# Mutations in a minibinder against a NusB/RsmB/TIM44 domain-containing protein

The target was a NusB/RsmB/TIM44 domain-containing protein from an unclassified Asticcacaulis.

Target sequence: MPRLALARLSLTEMLADADANAESRAGLTADAQALILAETAATEAEIGRIIFGLLVMYEGFERRGEQVKTMVVAQWRHSLGGWPADVLHAAAQRWLNGPKAAFVPQPGDVLGLCEEIGGYRRALARKAARFLAATENQRSSR

Starting binder: SRINTKNLTEEERVRLFNKILRAIKEVFGDDGDEEGALWVVENFPPGVFTEEEARRLYAEYKAQ

The two are predicted to dock like this:
């Protein structure tokens, strides 16, 4: 796939391109919408399955009673809300395949990996959202 | 400590699979969410179960 214009261009450059060229506007709009969709936050079910899968690999979690396991997963869901499922999954896998895999992770360990894995895309999605809002305001003012 | 997932015999693989499924039922309830359970076991001992193997073992678990 060619380089994504959203990664190359500032918001100002994107708006100038979209104003000057209808084909560029359509392409940038589609790319922005796709990026925002990719940044959809994980559902509670998605977070729960990922966190359960991560923690069940550790004997300390596995041997806990049902109510304790449920509470631990709920606490983790609260900490990890807002990240998309693909980033959360990749963070969990990086922990399990990483140098500290022998140790049970804490929520902050996974949050740190989420930032490393998904922080740049999250920033691009925020720019994409500003682009879409700005183009909607132009249409509304006309 | 992390559970061992390397160099498992077939019996050990079945025990691990069933252990994870029982734990899924404990936390998420017995609502028949086969796809969610399969997703967990395919991904969370990483590299241990294939999709085909997970489906076979799930069917065997349910038959017991």
């Amino acid at each position: 796939m060619p380089r994504l214009a959203l990664a190359r261009l500032s918001l100002t450059e994107m708006l100038a391109d979209a104003d000057a060229n209808a084909e560029s506007r359509a392409g940038l709009t589609a790319d922005a919408q796709a990026l925002i969709l990719a940044e959809t936050a994980a559902t509670e079910a998605e977070i729960g399955r990922i966190i359960f899968g991560l923690l069940v690999m550790y004997e300390g979690f596995e041997r806990r009673g049902e109510q304790v396991k449920t509470m631990v997963v709920a606490q983790w869901r609260h900490s990890l809300g807002g990240w998309p499922a693909d980033v959360l999954h990749a963070a969990a896998q990086r922990w399990l395949n990483g140098p500290k895999a022998a140790f049970v992770p804490q929520p902050g360990d996974v949050l740190g990996l989420c930032e490393e894995i998904g922080g740049y895309r999250r920033a691009l999605a925020r720019k994409a959202a500003r682009f879409l809002a700005a183009t909607e305001n132009q249409r509304s003012s006309r | 400590s992390r559970i061992n997932t390397k160099n498992l015999t077939e019996e050990e693989r079945v025990r691990l699979f069933n252990k994870i499924l029982r734990a899924i039922k404990e936390v998420f309830g017995d609502d028949g969410d086969e796809e969610g359970a399969l997703w967990v076991v395919e991904n969370f001992p990483p590299g241990v179960f294939t999709e085909e193997e997970a489906r076979r073992l799930y069917a065997e678990y349910k038959a017991q």

All structures and binding effects described here, however plausible, were computed rather than measured.

## 1. Positions 3 and 44

The first design changed binder residues I to M at position 3 and F to A at position 44. I3 had lain against target M57, with a backbone hydrogen bond, and F44 against target I50, G53, L54, H89, A92 and L96. The pair left the predicted hold far looser than in the starting binder, which remained the current lead. No reliable pose emerged. Removing the ring probably emptied a largely hydrophobic pocket, although M3 may have contributed.

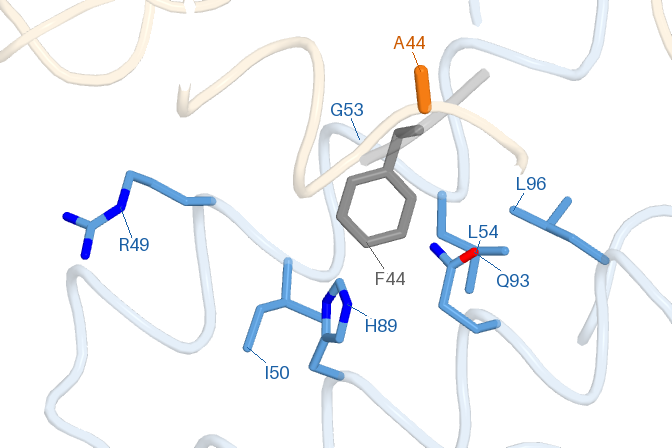
F to A at position 44 near target I50, L54, H89 and L96, with the old side chain gray, the new one orange and target residues blue. The close-ups each come from a single predicted structure, whose polar contacts are dashed; the text follows the consensus of the predictions, so the two can differ.

## 2. Position 36

G to F at position 36 replaced a glycine in the second helix that only grazed target R49. The mutation appeared favorable to predicted binding, and this design became the current lead. F36 packed against R49, plausibly offering a flat face to the long arginine side chain. The gain came despite a few lost contacts, including that of binder V40 with R49.

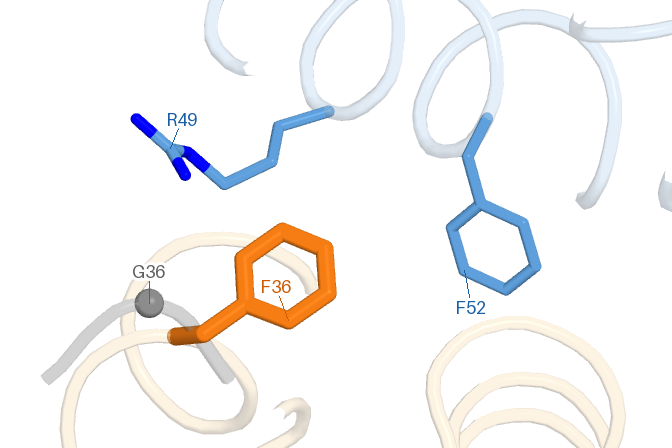
G to F at position 36, beside target R49 and F52.

## 3. Position 28

F to I at position 28 altered a first-helix residue that rested on target R49 and F52. Modelled binding was much looser, and the mutation was discarded. The binder could not be placed with confidence, suggesting that a shorter, branched side chain could not substitute for the ring.

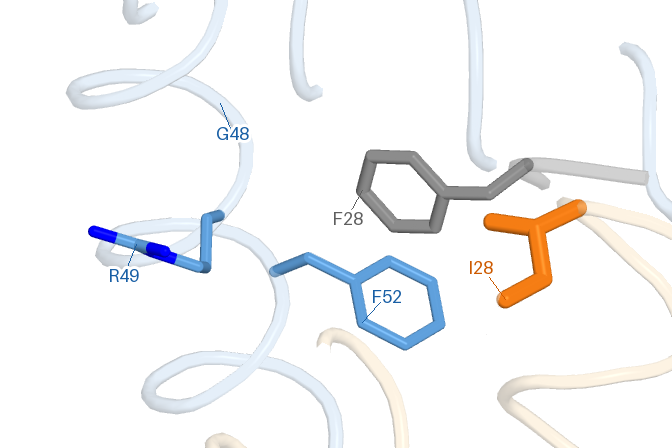
F to I at position 28, near target G48, R49 and F52.

## 4. Positions 26 and 28

E to L at position 26 accompanied F to L at position 28. E26 had touched target E66 and formed a salt bridge with target K69, while F28 had contacted target R49 and F52. Predicted recognition deteriorated sharply, so neither mutation was kept. L26 only brushed target E62, and L28 found no stable partner. The pattern was consistent with a need for phenylalanine at 28, though the two effects were not separated.

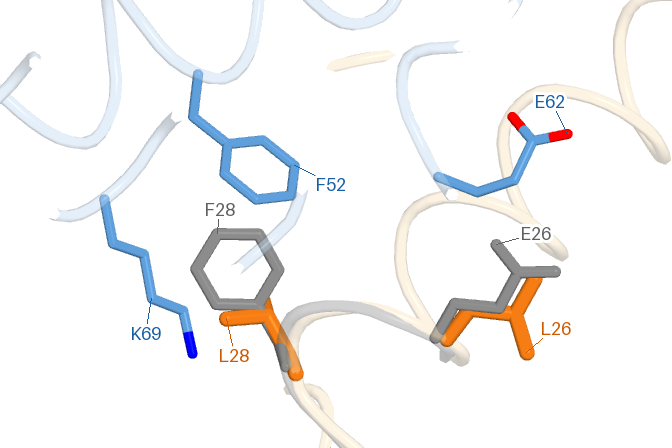
E to L at position 26 and F to L at position 28 near target F52, E62 and K69, with the old binder overlaid on the new pose.

## 5. Positions 39 and 45

This design combined W to F at position 39 with P to F at position 45. W39 had packed against target R49, I50 and H89, and the loop residue P45 against target M57. In a word, the prediction was better, and both mutations entered the current lead. F39 kept R49 and I50 but gave up H89, while F45 covered target V56 as well as M57. Binder F36 also reached target F52. Broader hydrophobic coverage may explain the gain, but neither mutation could be credited alone.

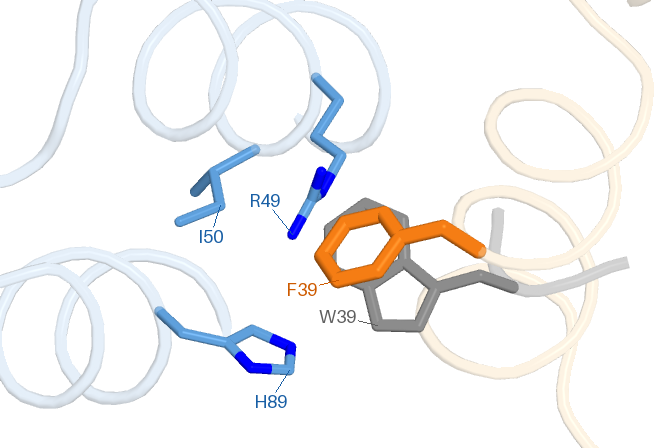
W to F at position 39, near target R49, I50 and H89.

## 6. Positions 20 and 44

I to L at position 20 was paired with F to I at position 44. I20 had made marginal contact with target F52, whereas F44 filled the pocket that now also included target M57. The mutations left the computed grip far weaker than the current lead's and were dropped. No dependable pose was found. Isoleucine probably underfilled the pocket, although an effect of L20 could not be excluded.

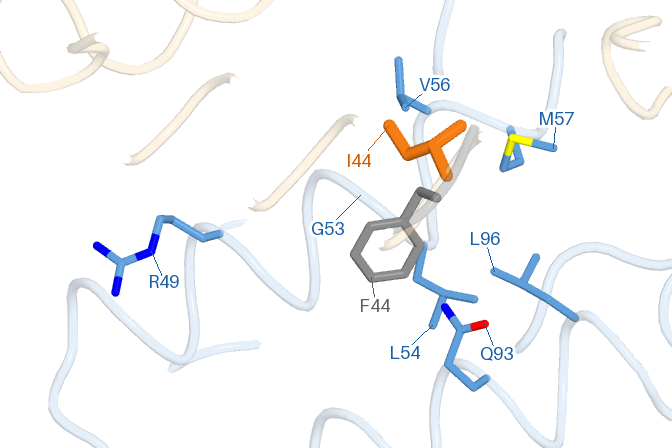
F to I at position 44, near target G53, L54, M57 and L96.

## 7. Position 44

F to L at position 44 changed only the residue seated among target I50, G53, L54, M57, H89, A92 and L96. It appeared strongly unfavorable to predicted binding and was not retained. The complex again lacked a credible pose. Because leucine is also hydrophobic, the pocket seemed to require the size and flat shape of the ring.

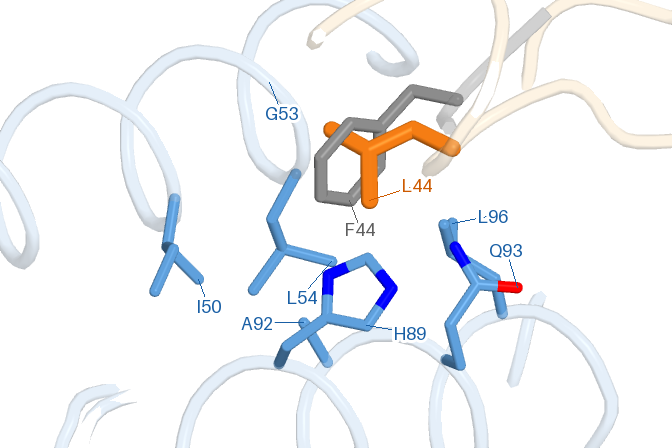
F to L at position 44, among target I50, L54, H89, A92 and L96.

## 8. Positions 36 and 39

F to S at position 36 and F to R at position 39 replaced two rings that shared target R49, with F36 also touching target F52 and F39 target I50. Much looser binding was predicted, and the current lead stood. The binder had no well-defined placement. Likely causes were lost nonpolar surface and a new positive charge beside R49.

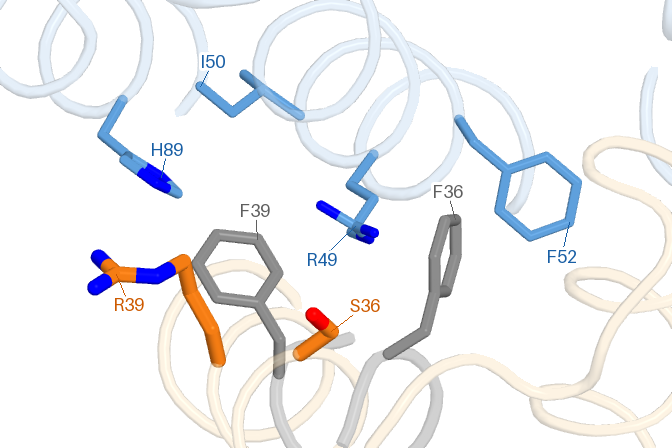
F to S at position 36 and F to R at position 39, near target R49, I50, F52 and H89.

## 9. Position 51

E to D at position 51 shortened a third-helix residue with no persistent target contact. Modelled recognition continued essentially unaltered, and the mutation was not adopted. D51 likewise stayed clear of the target, so little effect would be expected from a change that preserved charge.

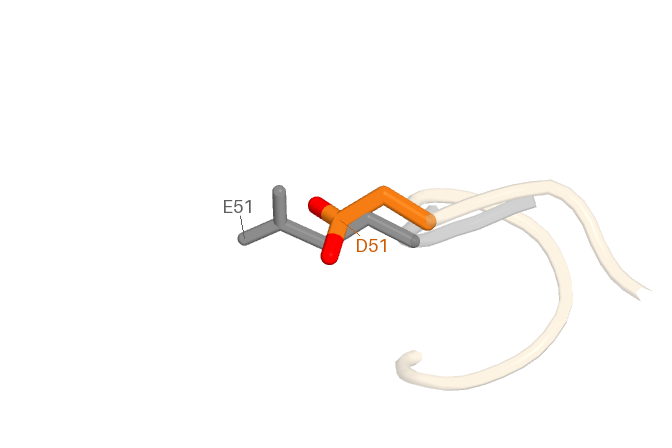
E to D at position 51, with no target residue close enough to be drawn.

## 10. Positions 19 and 26

K to Y at position 19 came with E to D at position 26. K19 had skimmed target E62, and E26 had contacted target E66 while pairing with target K69. The predicted result was plainly worse, so both were set aside. Y19 packed against target V56 and E62 and hydrogen-bonded to the V56 backbone. D26 kept the salt bridge but placed its negative charge close to E66, a repulsion that may have outweighed the added contacts.

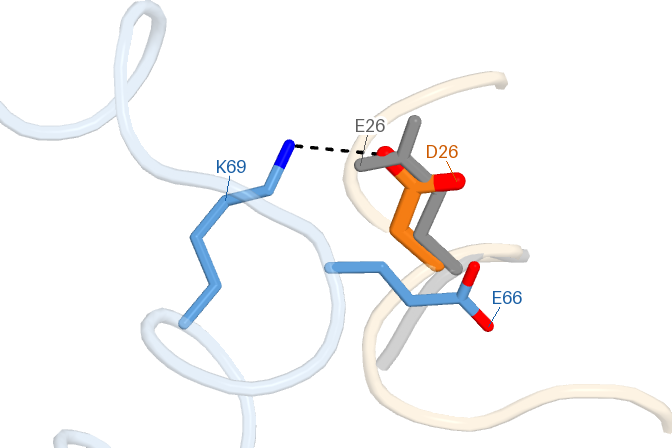
E to D at position 26, beside target E66 and K69.

## 11. Positions 1 and 36

S to I at position 1 was combined with F to R at position 36. S1 had shared a backbone hydrogen bond with target E59, and F36 had covered target R49 and F52. The pair greatly loosened the predicted hold and was rejected. No trustworthy pose remained. Isoleucine could in principle keep a backbone bond, making arginine in place of the ring beside R49 the likelier cause.

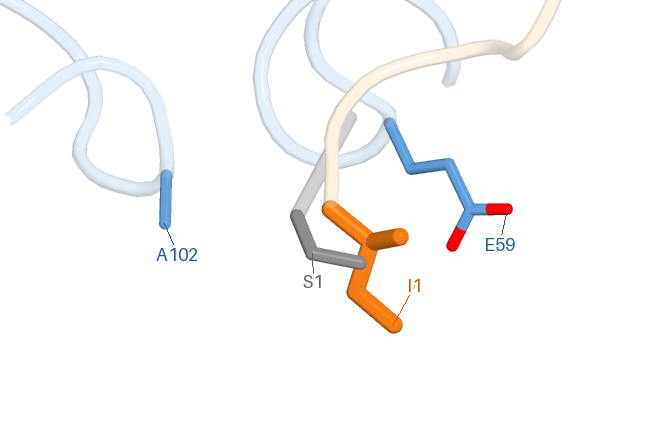
S to I at position 1, near target E59 and A102.

## 12. Positions 19 and 43

K to Y at position 19 recurred, now with N to Q at position 43. K19 had lightly touched target E62, while N43 had packed against target H89 and made a backbone hydrogen bond with target Q93. The combination seemed inconsequential for predicted binding and was not carried forward. Y19 met target V56 and E62, bonding to the E62 backbone, and Q43 added a hydrogen bond to H89. These contacts brought no evident gain. The tolerance of Y19 here pointed to D26 as the liability in design 10, without proving it.

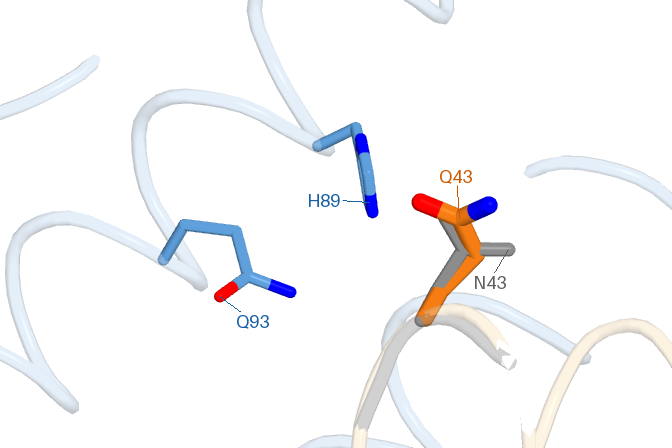
N to Q at position 43, beside target H89 and Q93.

## 13. Positions 26 and 36

This design introduced E to K at position 26 and F to Y at position 36. E26 had engaged target E66 and K69, and F36 target R49 and F52. Computed binding was far looser, leaving the current lead in place. The pose was too uncertain to assign contacts. K26 may have repelled K69, or the tyrosine hydroxyl may have fitted poorly in the packed site.

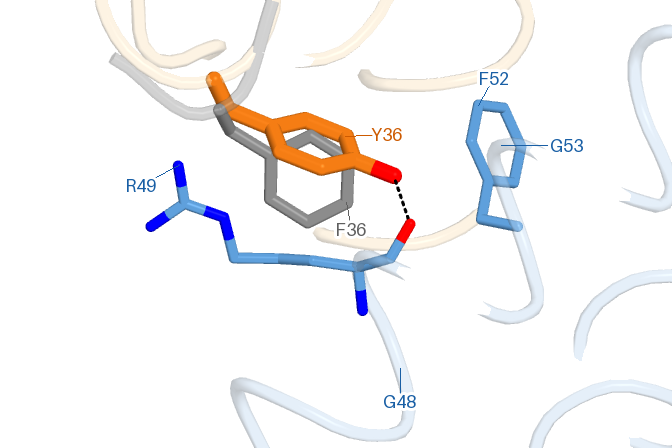
F to Y at position 36, near target G48, R49, F52 and G53.

## 14. Positions 36 and 39

F to G at position 36 and F to W at position 39 restored two starting residues. Both phenylalanines had touched target R49, with F36 also on target F52 and F39 on target I50. Predicted recognition deteriorated greatly, and the reversions were discarded. W39 regained target H89, but G36 scarcely reached R49. Together with design 2, this suggested that losing the ring at 36 accounted for at least part of the decline.

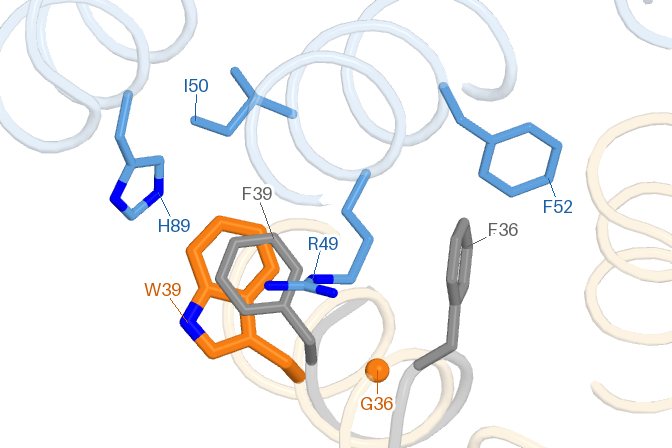
F to G at position 36 and F to W at position 39, near target R49, I50, F52 and H89.

## 15. Position 27

V to L at position 27 enlarged a residue lying against target K69 and V73. The predicted effect was neutral, and valine was retained. L27 kept K69 and exchanged V73 for target F52, F61 and T70. The site apparently accommodated either aliphatic residue without rewarding the extra reach.

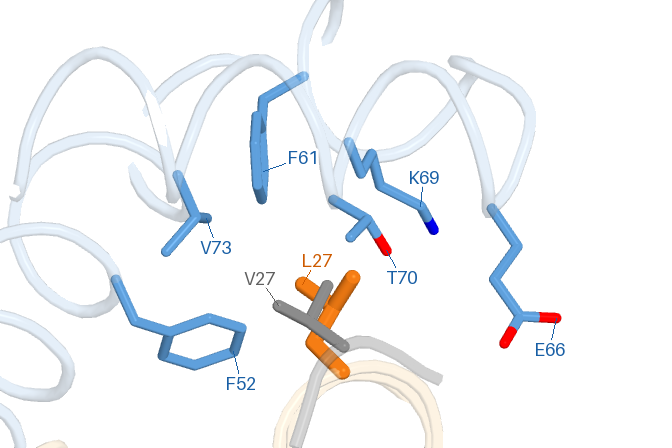
V to L at position 27, among target F52, F61, K69, T70 and V73.

## 16. Positions 2 and 28

R to K at position 2 accompanied F to H at position 28. R2 had packed against target Y58, A101 and A102 and hydrogen-bonded to the backbone of target L96 and A101. F28 had rested on target G48 and F52. The mutations left the modelled hold much looser and were not kept. K2 retained only Y58, and H28 made no lasting contact. Loss of arginine's branched hydrogen-bonding group and the greater polarity of histidine could each have contributed.

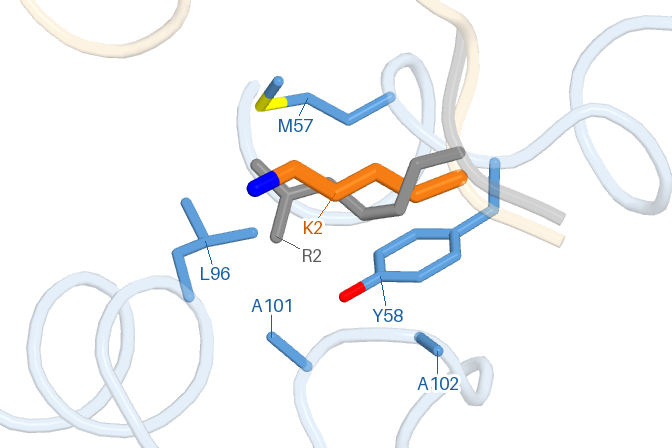
R to K at position 2, near target Y58, L96, A101 and A102.

## 17. Positions 24 and 45

I to V at position 24 was paired with F to Y at position 45. I24 had touched target F52, and F45 target V56 and M57. The pair appeared highly unfavorable to predicted binding and was dropped. Both new residues kept those partners, and Y45 added a hydrogen bond to the V56 backbone. Although binder R2 lost its packing against target A101, the contacts did not explain so large a decline.

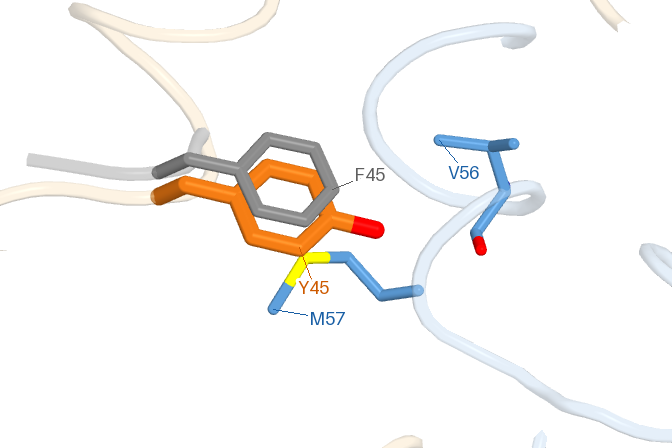
F to Y at position 45, beside target V56 and M57.

## 18. Positions 19 and 26

K to A at position 19 and E to A at position 26 trimmed two charged residues. K19 had grazed target E62, and E26 had touched target E66 and paired with target K69. Predicted binding held about steady, and the current lead was unchanged. A19 still brushed E62, and A26 contacted E66 without the salt bridge. That bridge therefore seemed dispensable, perhaps because nearby E66 offset its benefit.

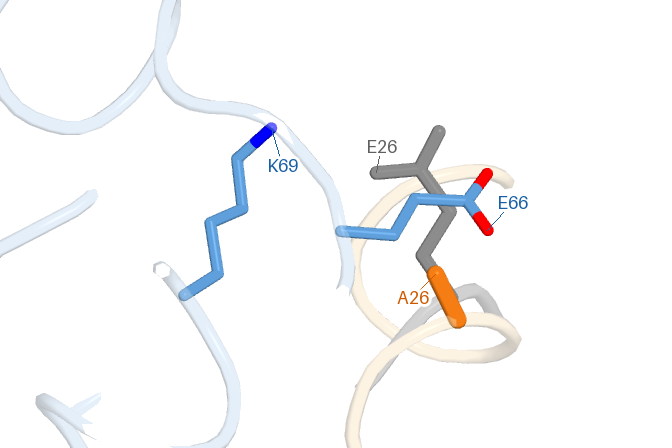
E to A at position 26, beside target E66 and K69.

## Final design and target preferences

The best binder was design 5, carrying G to F at position 36, W to F at position 39 and P to F at position 45. Its interface was modelled with confidence, and it was predicted to bind far better than the starting binder.

Final binder: SRINTKNLTEEERVRLFNKILRAIKEVFGDDGDEEFALFVVENFFPGVFTEEEARRLYAEYKAQ

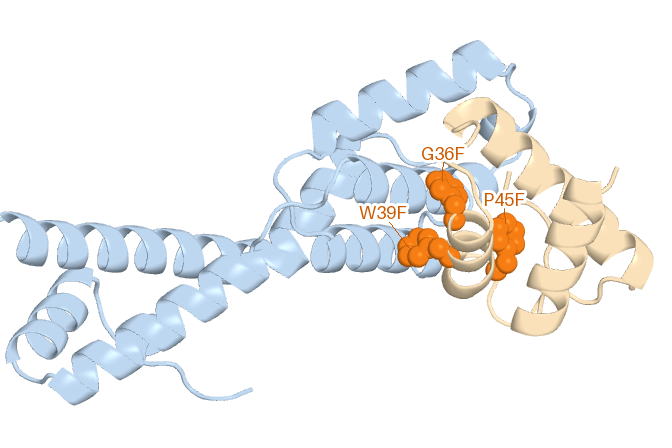
The final complex, with the target pale blue, the binder pale orange and side chains that differ from the start as orange spheres.

The predictions favored phenylalanines along the target's largely nonpolar surface. The clearest cases were binder F44 in the pocket around target I50, L54, H89 and L96, F28 against target G48 and F52, and F36 over target R49 and F52. F39 on target R49 and I50 and F45 on target V56 and M57 were favored as a pair. Evidence for keeping binder R2, with its bonds to the target backbone, and I24 came only from combined mutations.

Binder positions 19, 27, 43 and 51 tolerated the substitutions described, and position 26 accepted alanine. The predictions argued against aliphatic replacements at 28 or 44 and against losing the ring at 36. More tentatively, they disfavored positive charge beside target R49 or K69, aspartate close to target E66, and tyrosine at 36 or 45.